Biochemist: A tyrosine near the C-terminus of ribosome-binding factor A, from a Flavobacteriales bacterium, meets three side chains of our 64-residue, two-helix minibinder.

The target is: MSSVRQNKVARLLLKELSIIFQQNGLDWFPNTMVSVTVVRVAPDFSFAKVYLSVFGDIEPKECIKAANLQAKMIRGILGGQIKSQLRITPEIAFYLDDSLDYAEALDEAFKTL

The starting binder is: QSLEDIENQYNAPTKQIEKFAPRQAKKAGFSPAKERRLLRALLEVNRKHHEKMVRRFLEEEAAQ

The two are predicted to dock like this:
């Protein structure tokens, strides 16, 4: 069971990372839509697991590898967005959210045009 | 998970789709009409997903 503070931080990170990927994702991952679906924060707030849904030209697993190669840069952007709210930005790592009907629905809609 | 979280998870993908669809249409050589159909189709998927998440949230609240 996550604490109230863990849940508040996870919601903040989800919101801000979603904005970061909305603003930058298509430039970082050409012709590929990358969405943040879940953020889980460690009890000591030292790190956060960031789950991504991937739709588009780049294979999902390769997209996760690319995101993790950029994790320090992305954390830097996140730190700039949240510095008024958190003194220390958690380390971040990206994981594939491969359980989503959502990514399949996007793919089907695209293919049936 | 809260209704606020679900709403935030709807808004960001909506904005991403609005950027994605024109880029894919340009890459694929779509007419303006086909670009609009792509945009509408993807936005509808996002809207249906949002409705599903809201419904699941409300069902979980009722079961508690």
């Amino acid at each position: 069971m996550s604490s109230v503070r863990q849940n508040k931080v996870a919601r903040l990170l989800l919101k801000e990372l979603s904005i970061i990927f909305q603003q930058n994702g298509l430039d970082w991952f050409p012709n590929t839509m990358v969405s943040v679906t879940v953020v889980r924060v460690a009890p000591d707030f030292s790190f956060a697991k960031v789950y991504l849904s991937v739709f588009g030209d780049i294979e999902p697993k390769e997209c996760i590898k690319a995101a993790n190669l950029q994790a320090k840069m992305i954390r830097g952007i996140l730190g700039g967005q949240i510095k008024s709210q958190l003194r220390i930005t958690p380390e971040i790592a990206f994981y594939l959210d491969d359980s989503l009907d959502y990514a399949e629905a996007l793919d089907e809609a695209f293919k049936t045009l | 998970q809260s209704l606020e979280d679900i709403e935030n998870q709807y808004n960001a993908p909506t904005k991403q789709i609005e950027k994605f669809a024109p880029r894919q249409a340009k890459k694929a050589g779509f007419s303006p009409a086909k670009e609009r159909r792509l945009l509408r189709a993807l936005l509808e998927v996002n809207r249906k997903h949002h409705e599903k998440m809201v419904r699941r949230f409300l069902e979980e609240e009722a079961a508690q």

Structural biologist: All structures and effects on binding here come from a model, with no assay behind them. Each mutant is compared with the template, the best binder so far.

Biochemist: The first mutant changes binder D to Y at position 5, R to I at 23 and K to R at 52. D5 rests on target R11, R23 touches target L26 and pairs with D27, and K52 pairs with target D101. Does it bind better?

Structural biologist: No, it is predicted to bind worse, and has no reliable pose. Isoleucine cannot form the salt bridge to D27, which may contribute.

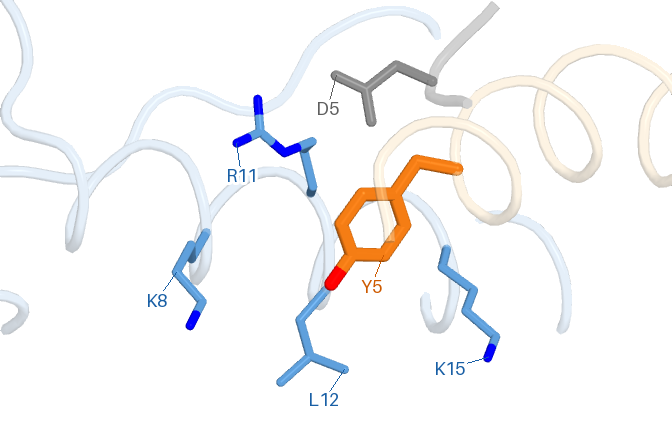
Binder D to Y at position 5, old side chain gray and new orange, with target R11 and K15 in blue. Only one of the repeated predictions is pictured each time, with dashes for its possible hydrogen bonds; the text follows the consensus of the predictions, so the two can differ.

Biochemist: Consider I to V at position 17 and F to V at 20. I17 lies against target M33, and F20 against target L26 and F55. Does that raise, lower or preserve binding?

Structural biologist: It lowers predicted binding. The pose is uncertain, but two small valines probably cover this hydrophobic patch less fully.

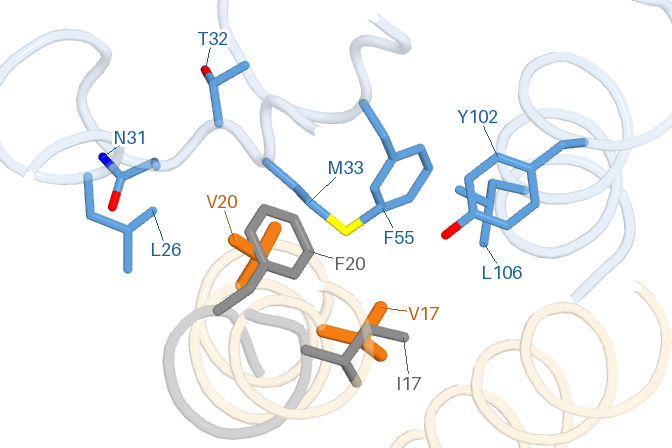
Binder I to V at position 17 and F to V at 20, with target L26, M33 and F55.

Biochemist: Next come K to Q at positions 15 and 27, and K to L at 52. The first lysine touches target Q22; the others pair with target D57 and D101. In which direction does binding move?

Structural biologist: Downward, in the model. No dependable pose emerges, though neutral side chains would give up both salt bridges to the target's aspartates.

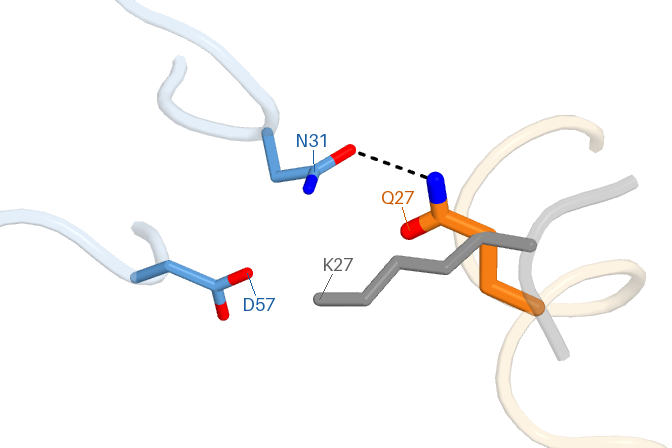
Binder K to Q at position 27, with target N31 and D57.

Biochemist: Take Q to L at position 24 and H to M at 49. Q24 grazes target N31, D57 and F110, while H49 leans on target Y102. Does this strengthen the hold?

Structural biologist: No, predicted binding gets much weaker. The new contacts are unclear; a flexible methionine may suit the tyrosine less than a flat ring does.

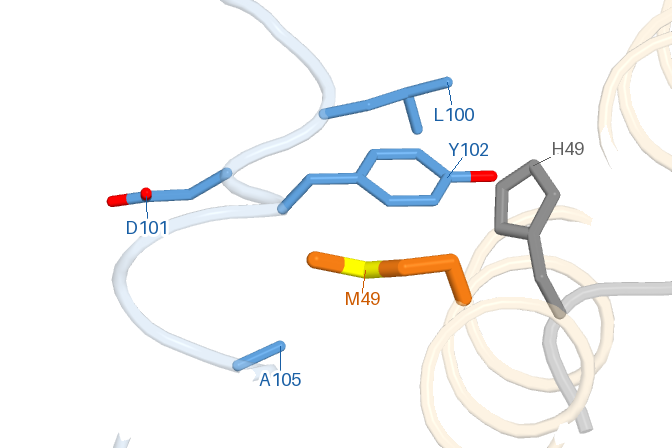
Binder H to M at position 49, with target D101 and Y102.

Biochemist: Now R to K at position 23, V to F at 45 and K to N at 52. R23 and K52 pair with target D27 and D101, and V45 nestles among target Y102, A105 and L106. Does this cost us anything?

Structural biologist: Yes, much of the predicted binding is lost, with no trustworthy pose. Phenylalanine may be too bulky for the valine's niche, and asparagine lacks the charge to pair with D101.

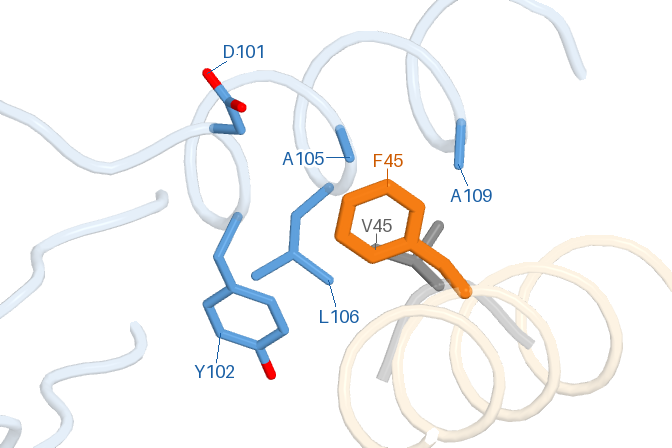
Binder V to F at position 45, overlaid on the template's pose, with target Y102, A105 and L106.

Biochemist: I need a binder at least as good as the template. Does D to S at position 5, K to H at 19 and L to T at 42 clear that bar? D5 touches target R11, K19 meets target L26 and the Q22 backbone, and L42 touches target L106.

Structural biologist: No, it is predicted to fall far short. Its placement is unresolved, but shorter side chains may miss their partners on both binder helices.

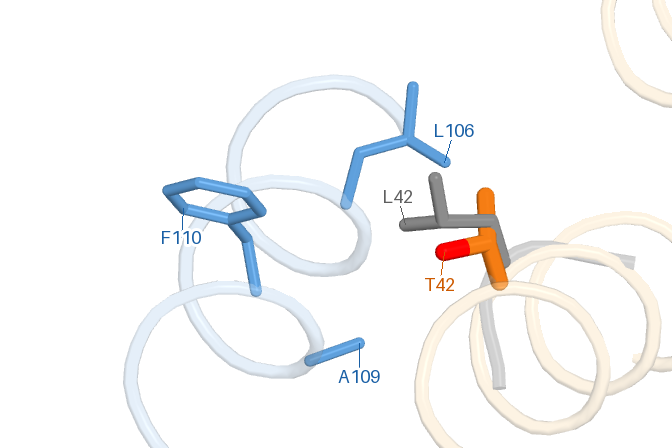
Binder L to T at position 42, overlaid on the template's pose, with target L106 and F110.

Biochemist: Is binding better with N to Y at position 8, R to G at 37 and H to M at 49? N8 and R37 only brush target K15 and L113, while H49 sits against target Y102.

Structural biologist: No, the prediction is worse, without a settled pose. The ring at 49 is missing again, and glycine may loosen the binder's second helix.

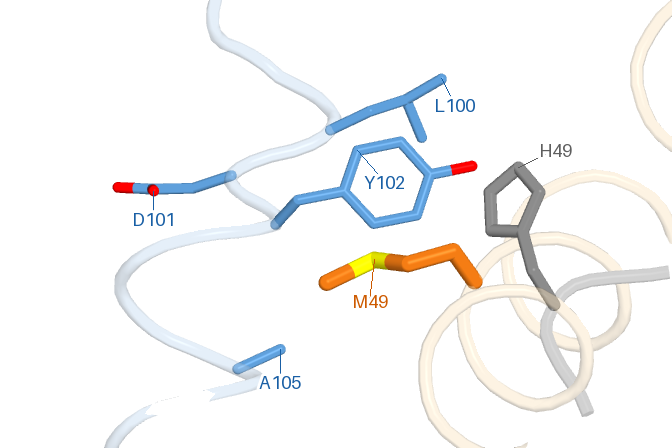
Binder H to M at position 49, with target Y102 and A105.

Biochemist: Consider F to Y at position 30, in the loop, and K to D at 34. Both original residues scarcely reach target L113. Does binding rise, fall or hold?

Structural biologist: It falls in the model. With such faint original contacts and no reliable new pose, the interface does not explain why.

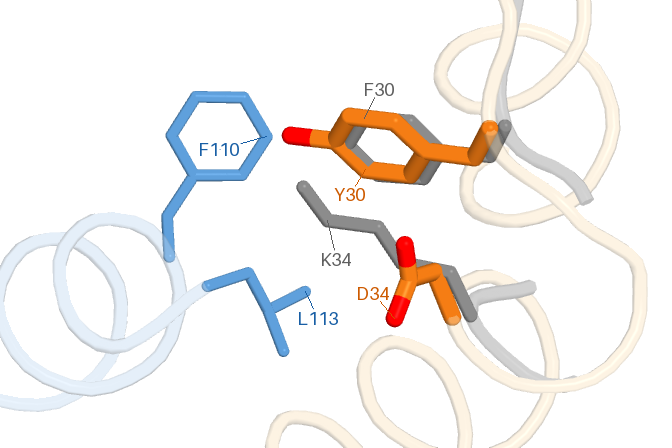
Binder F to Y at position 30 and K to D at 34, with target F110 and L113.

Biochemist: Which way do P to R at position 13 and A to K at 41 push binding? P13 only skims target S35 and Y102, and A41 skims target A109.

Structural biologist: Strongly upward, by prediction, and this becomes the template. R13 lies against target Y102. K41 rests on target A109 and hydrogen-bonds to the backbones of A109 and T112 and the T112 side chain. Longer side chains probably bridge gaps, and removing proline may steady the first helix, but neither mutation is isolated. Elsewhere, binder D5 gains a salt bridge to target R11, and binder Q9 moves its hydrogen bond from target T37 to S18.

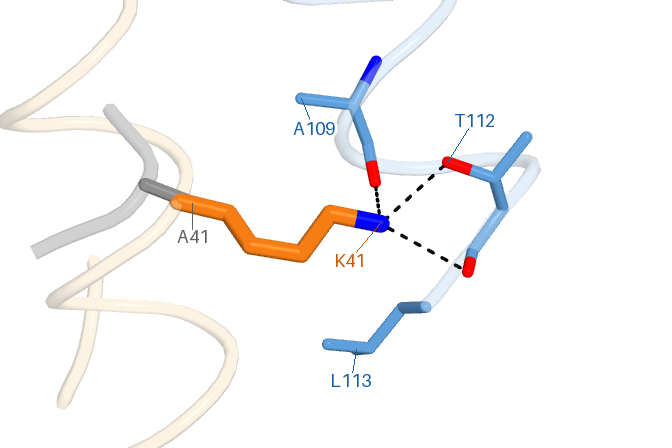
Binder A to K at position 41, with target A109, T112 and L113.

Biochemist: On that template, take Q to R at position 9 and K to L at 19. Q9 touches target L14 and bonds to S18; K19 bonds to the target's Q22 backbone. Is the hold stronger?

Structural biologist: No, it is predicted to be much weaker. R9 bonds to the target's T37 backbone instead, and L19 touches target L26. These contacts apparently cannot replace the two original hydrogen bonds.

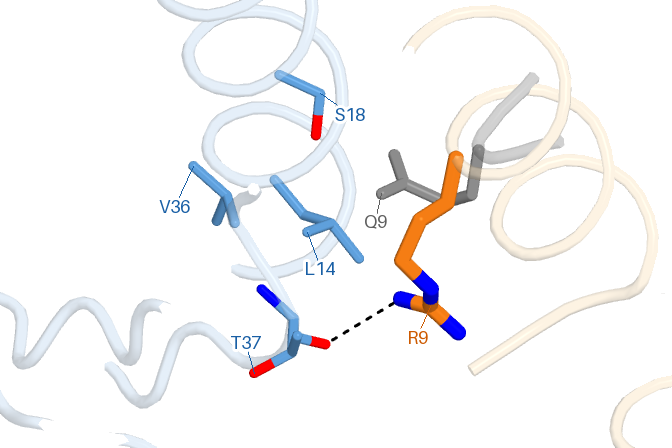
Binder Q to R at position 9, with target L14, S18 and T37.

Biochemist: Is there a cost to Q to M at position 1, Q to D at 9 and Q to R at 24? Q1 grazes target R11, Q9 meets target L14 and S18, and Q24 now touches target F110.

Structural biologist: Yes, a large predicted loss. M1 finds no steady partner, D9 only brushes target V36, and R24 stays on F110. Aspartate may be too short to do glutamine's job, and it cannot donate hydrogen bonds as the amide does.

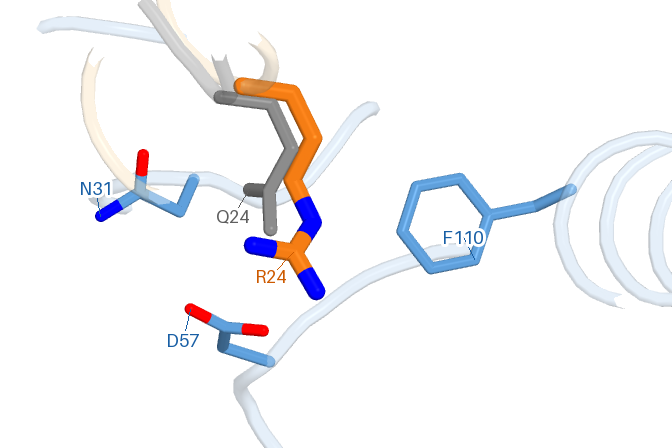
Binder Q to R at position 24, with target N31, D57 and F110.

Biochemist: Is the mutant with R to K at position 37 and H to F at 49 at least as good as the template? R37 now touches target L113, and H49 target Y102.

Structural biologist: Yes, it roughly matches it in the model, so the template stays. K37 keeps L113, and F49 touches target L100 and Y102. Both mutants with methionine at 49 fare worse, suggesting that a ring helps, though all three carry other mutations.

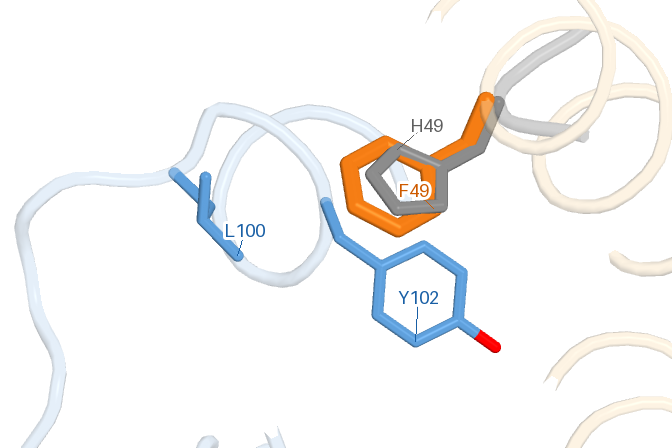
Binder H to F at position 49, with target L100 and Y102.

Biochemist: Does it bind better with D to W at position 5 and F to Y at 30? D5 pairs with target R11, and F30 now rests on target L113.

Structural biologist: No, predicted binding is worse. W5 lies against target R11 and L14, while Y30 keeps L113. Extra packing may not repay the lost salt bridge, although tyrosine at 30 now appears in two weaker mutants.

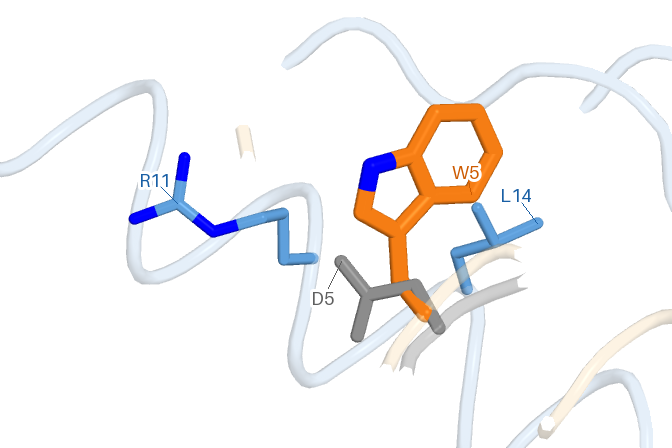
Binder D to W at position 5, with target R11 and L14.

Biochemist: Consider S to E at position 2, Q to M at 16 and F to Y at 20. S2 bonds to target R11. Q16 touches target Q22 and M33 and bonds to S35 and the V34 backbone. F20 covers target L26, N31, M33 and F55. Is binding raised, lowered or preserved?

Structural biologist: Raised, in the prediction, and all three mutations join the template. E2 hardly reaches R11, M16 settles on target L26 and M33, and Y20 trades target F55 for F110. Better hydrophobic coverage may outweigh the lost hydrogen bonds, but the credit cannot be divided.

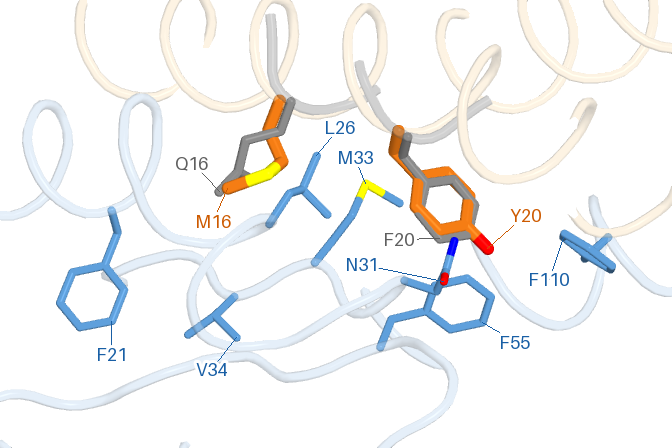
Binder Q to M at position 16 and F to Y at 20, with target L26, M33, F55 and F110.

Biochemist: Where does binding go with Q to N at position 1, M to L at 16 and K to Y at 27? The Q1 backbone bonds to target R11, M16 covers target L26 and M33, and K27 pairs with target D57.

Structural biologist: Sharply downward in the model, leaving no credible pose. Tyrosine cannot keep the salt bridge, and branched leucine may fit less well than methionine.

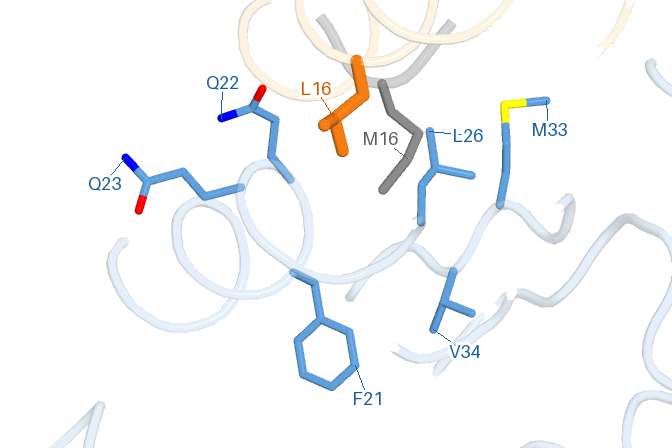
Binder M to L at position 16, overlaid on the template's pose, with target L26 and M33.

Biochemist: Do D to Y at position 5 and Q to Y at 9 strengthen the hold? D5 pairs with target R11; Q9 touches target L14 and bonds to S18 and the V36 backbone.

Structural biologist: No, modelled binding gets far weaker. The pose shifts, putting Y5 on target K15 and Y9 on target S18, I19 and Q22. Binder R13 leaves target Y102, and binder M16 leaves target M33. The bulky rings seem to push the helix out of register.

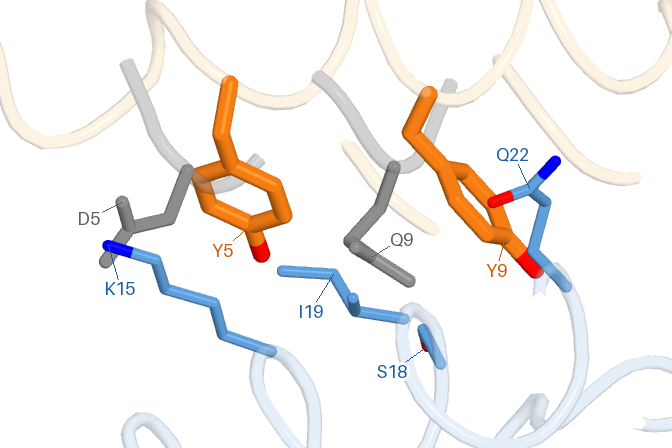
Binder D to Y at position 5 and Q to Y at 9, with the template overlaid on the new pose, beside target K15, S18, I19 and Q22.

Biochemist: Do we lose anything with R to Y at position 23, R to S at 37 and N to F at 46? R23 touches target L26 and pairs with D27, R37 touches target L113, and N46 grazes target Y102.

Structural biologist: Yes, a great deal of predicted binding. Y23 moves to target N31, S37 nearly loses L113, and F46 meets target Y102 and L106. The added packing probably cannot offset losing the salt bridge and binder contacts with target L26 and M33.

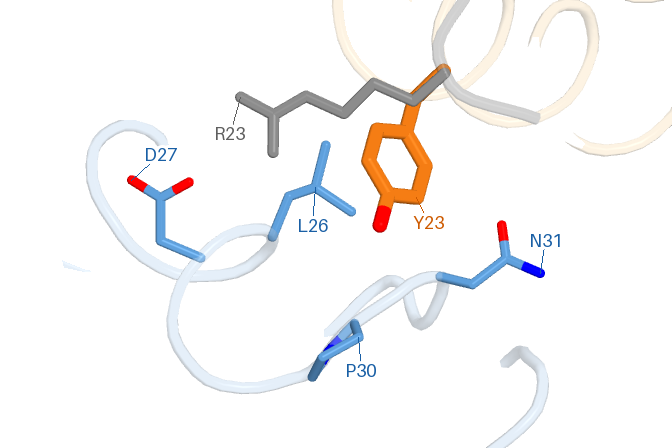
Binder R to Y at position 23, with target L26, D27 and N31.

Biochemist: Which design comes out best, and what does this target want?

Structural biologist: The one carrying E2, R13, M16, Y20 and K41, predicted to bind far better than the start, with a confidently modelled interface.

Its sequence is: QELEDIENQYNARTKMIEKYAPRQAKKAGFSPAKERRLLRKLLEVNRKHHEKMVRRFLEEEAAQ

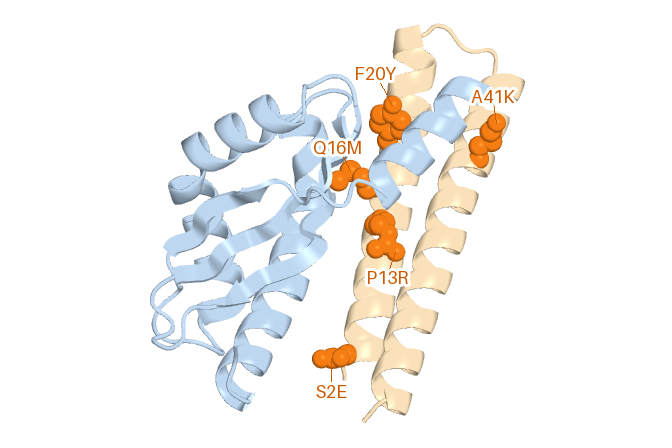
The final complex, target pale blue and binder pale orange, with side chains that differ from the start as orange spheres.

Structural biologist: The mutations come in groups, so each position's preference is an inference. On the binder's first helix, the predictions favor M16, I17 and an aromatic at 20 over the hydrophobic patch around target L26 and M33. They also favor glutamine at 9 for target S18, and complementary charges: binder D5, R23, K27 and K52 facing target R11, D27, D57 and D101, respectively.

Along the target's C-terminal helix, they favor binder R13 and a ring at 49 against target Y102, a compact valine at 45, and lysine at 41 reaching target T112. Binder L38 and its neighbors cover target F110 and L113. They argue against removing those charges, shrinking the hydrophobic side chains at 17 and 20, or putting large aromatics at 5, 9 or 45.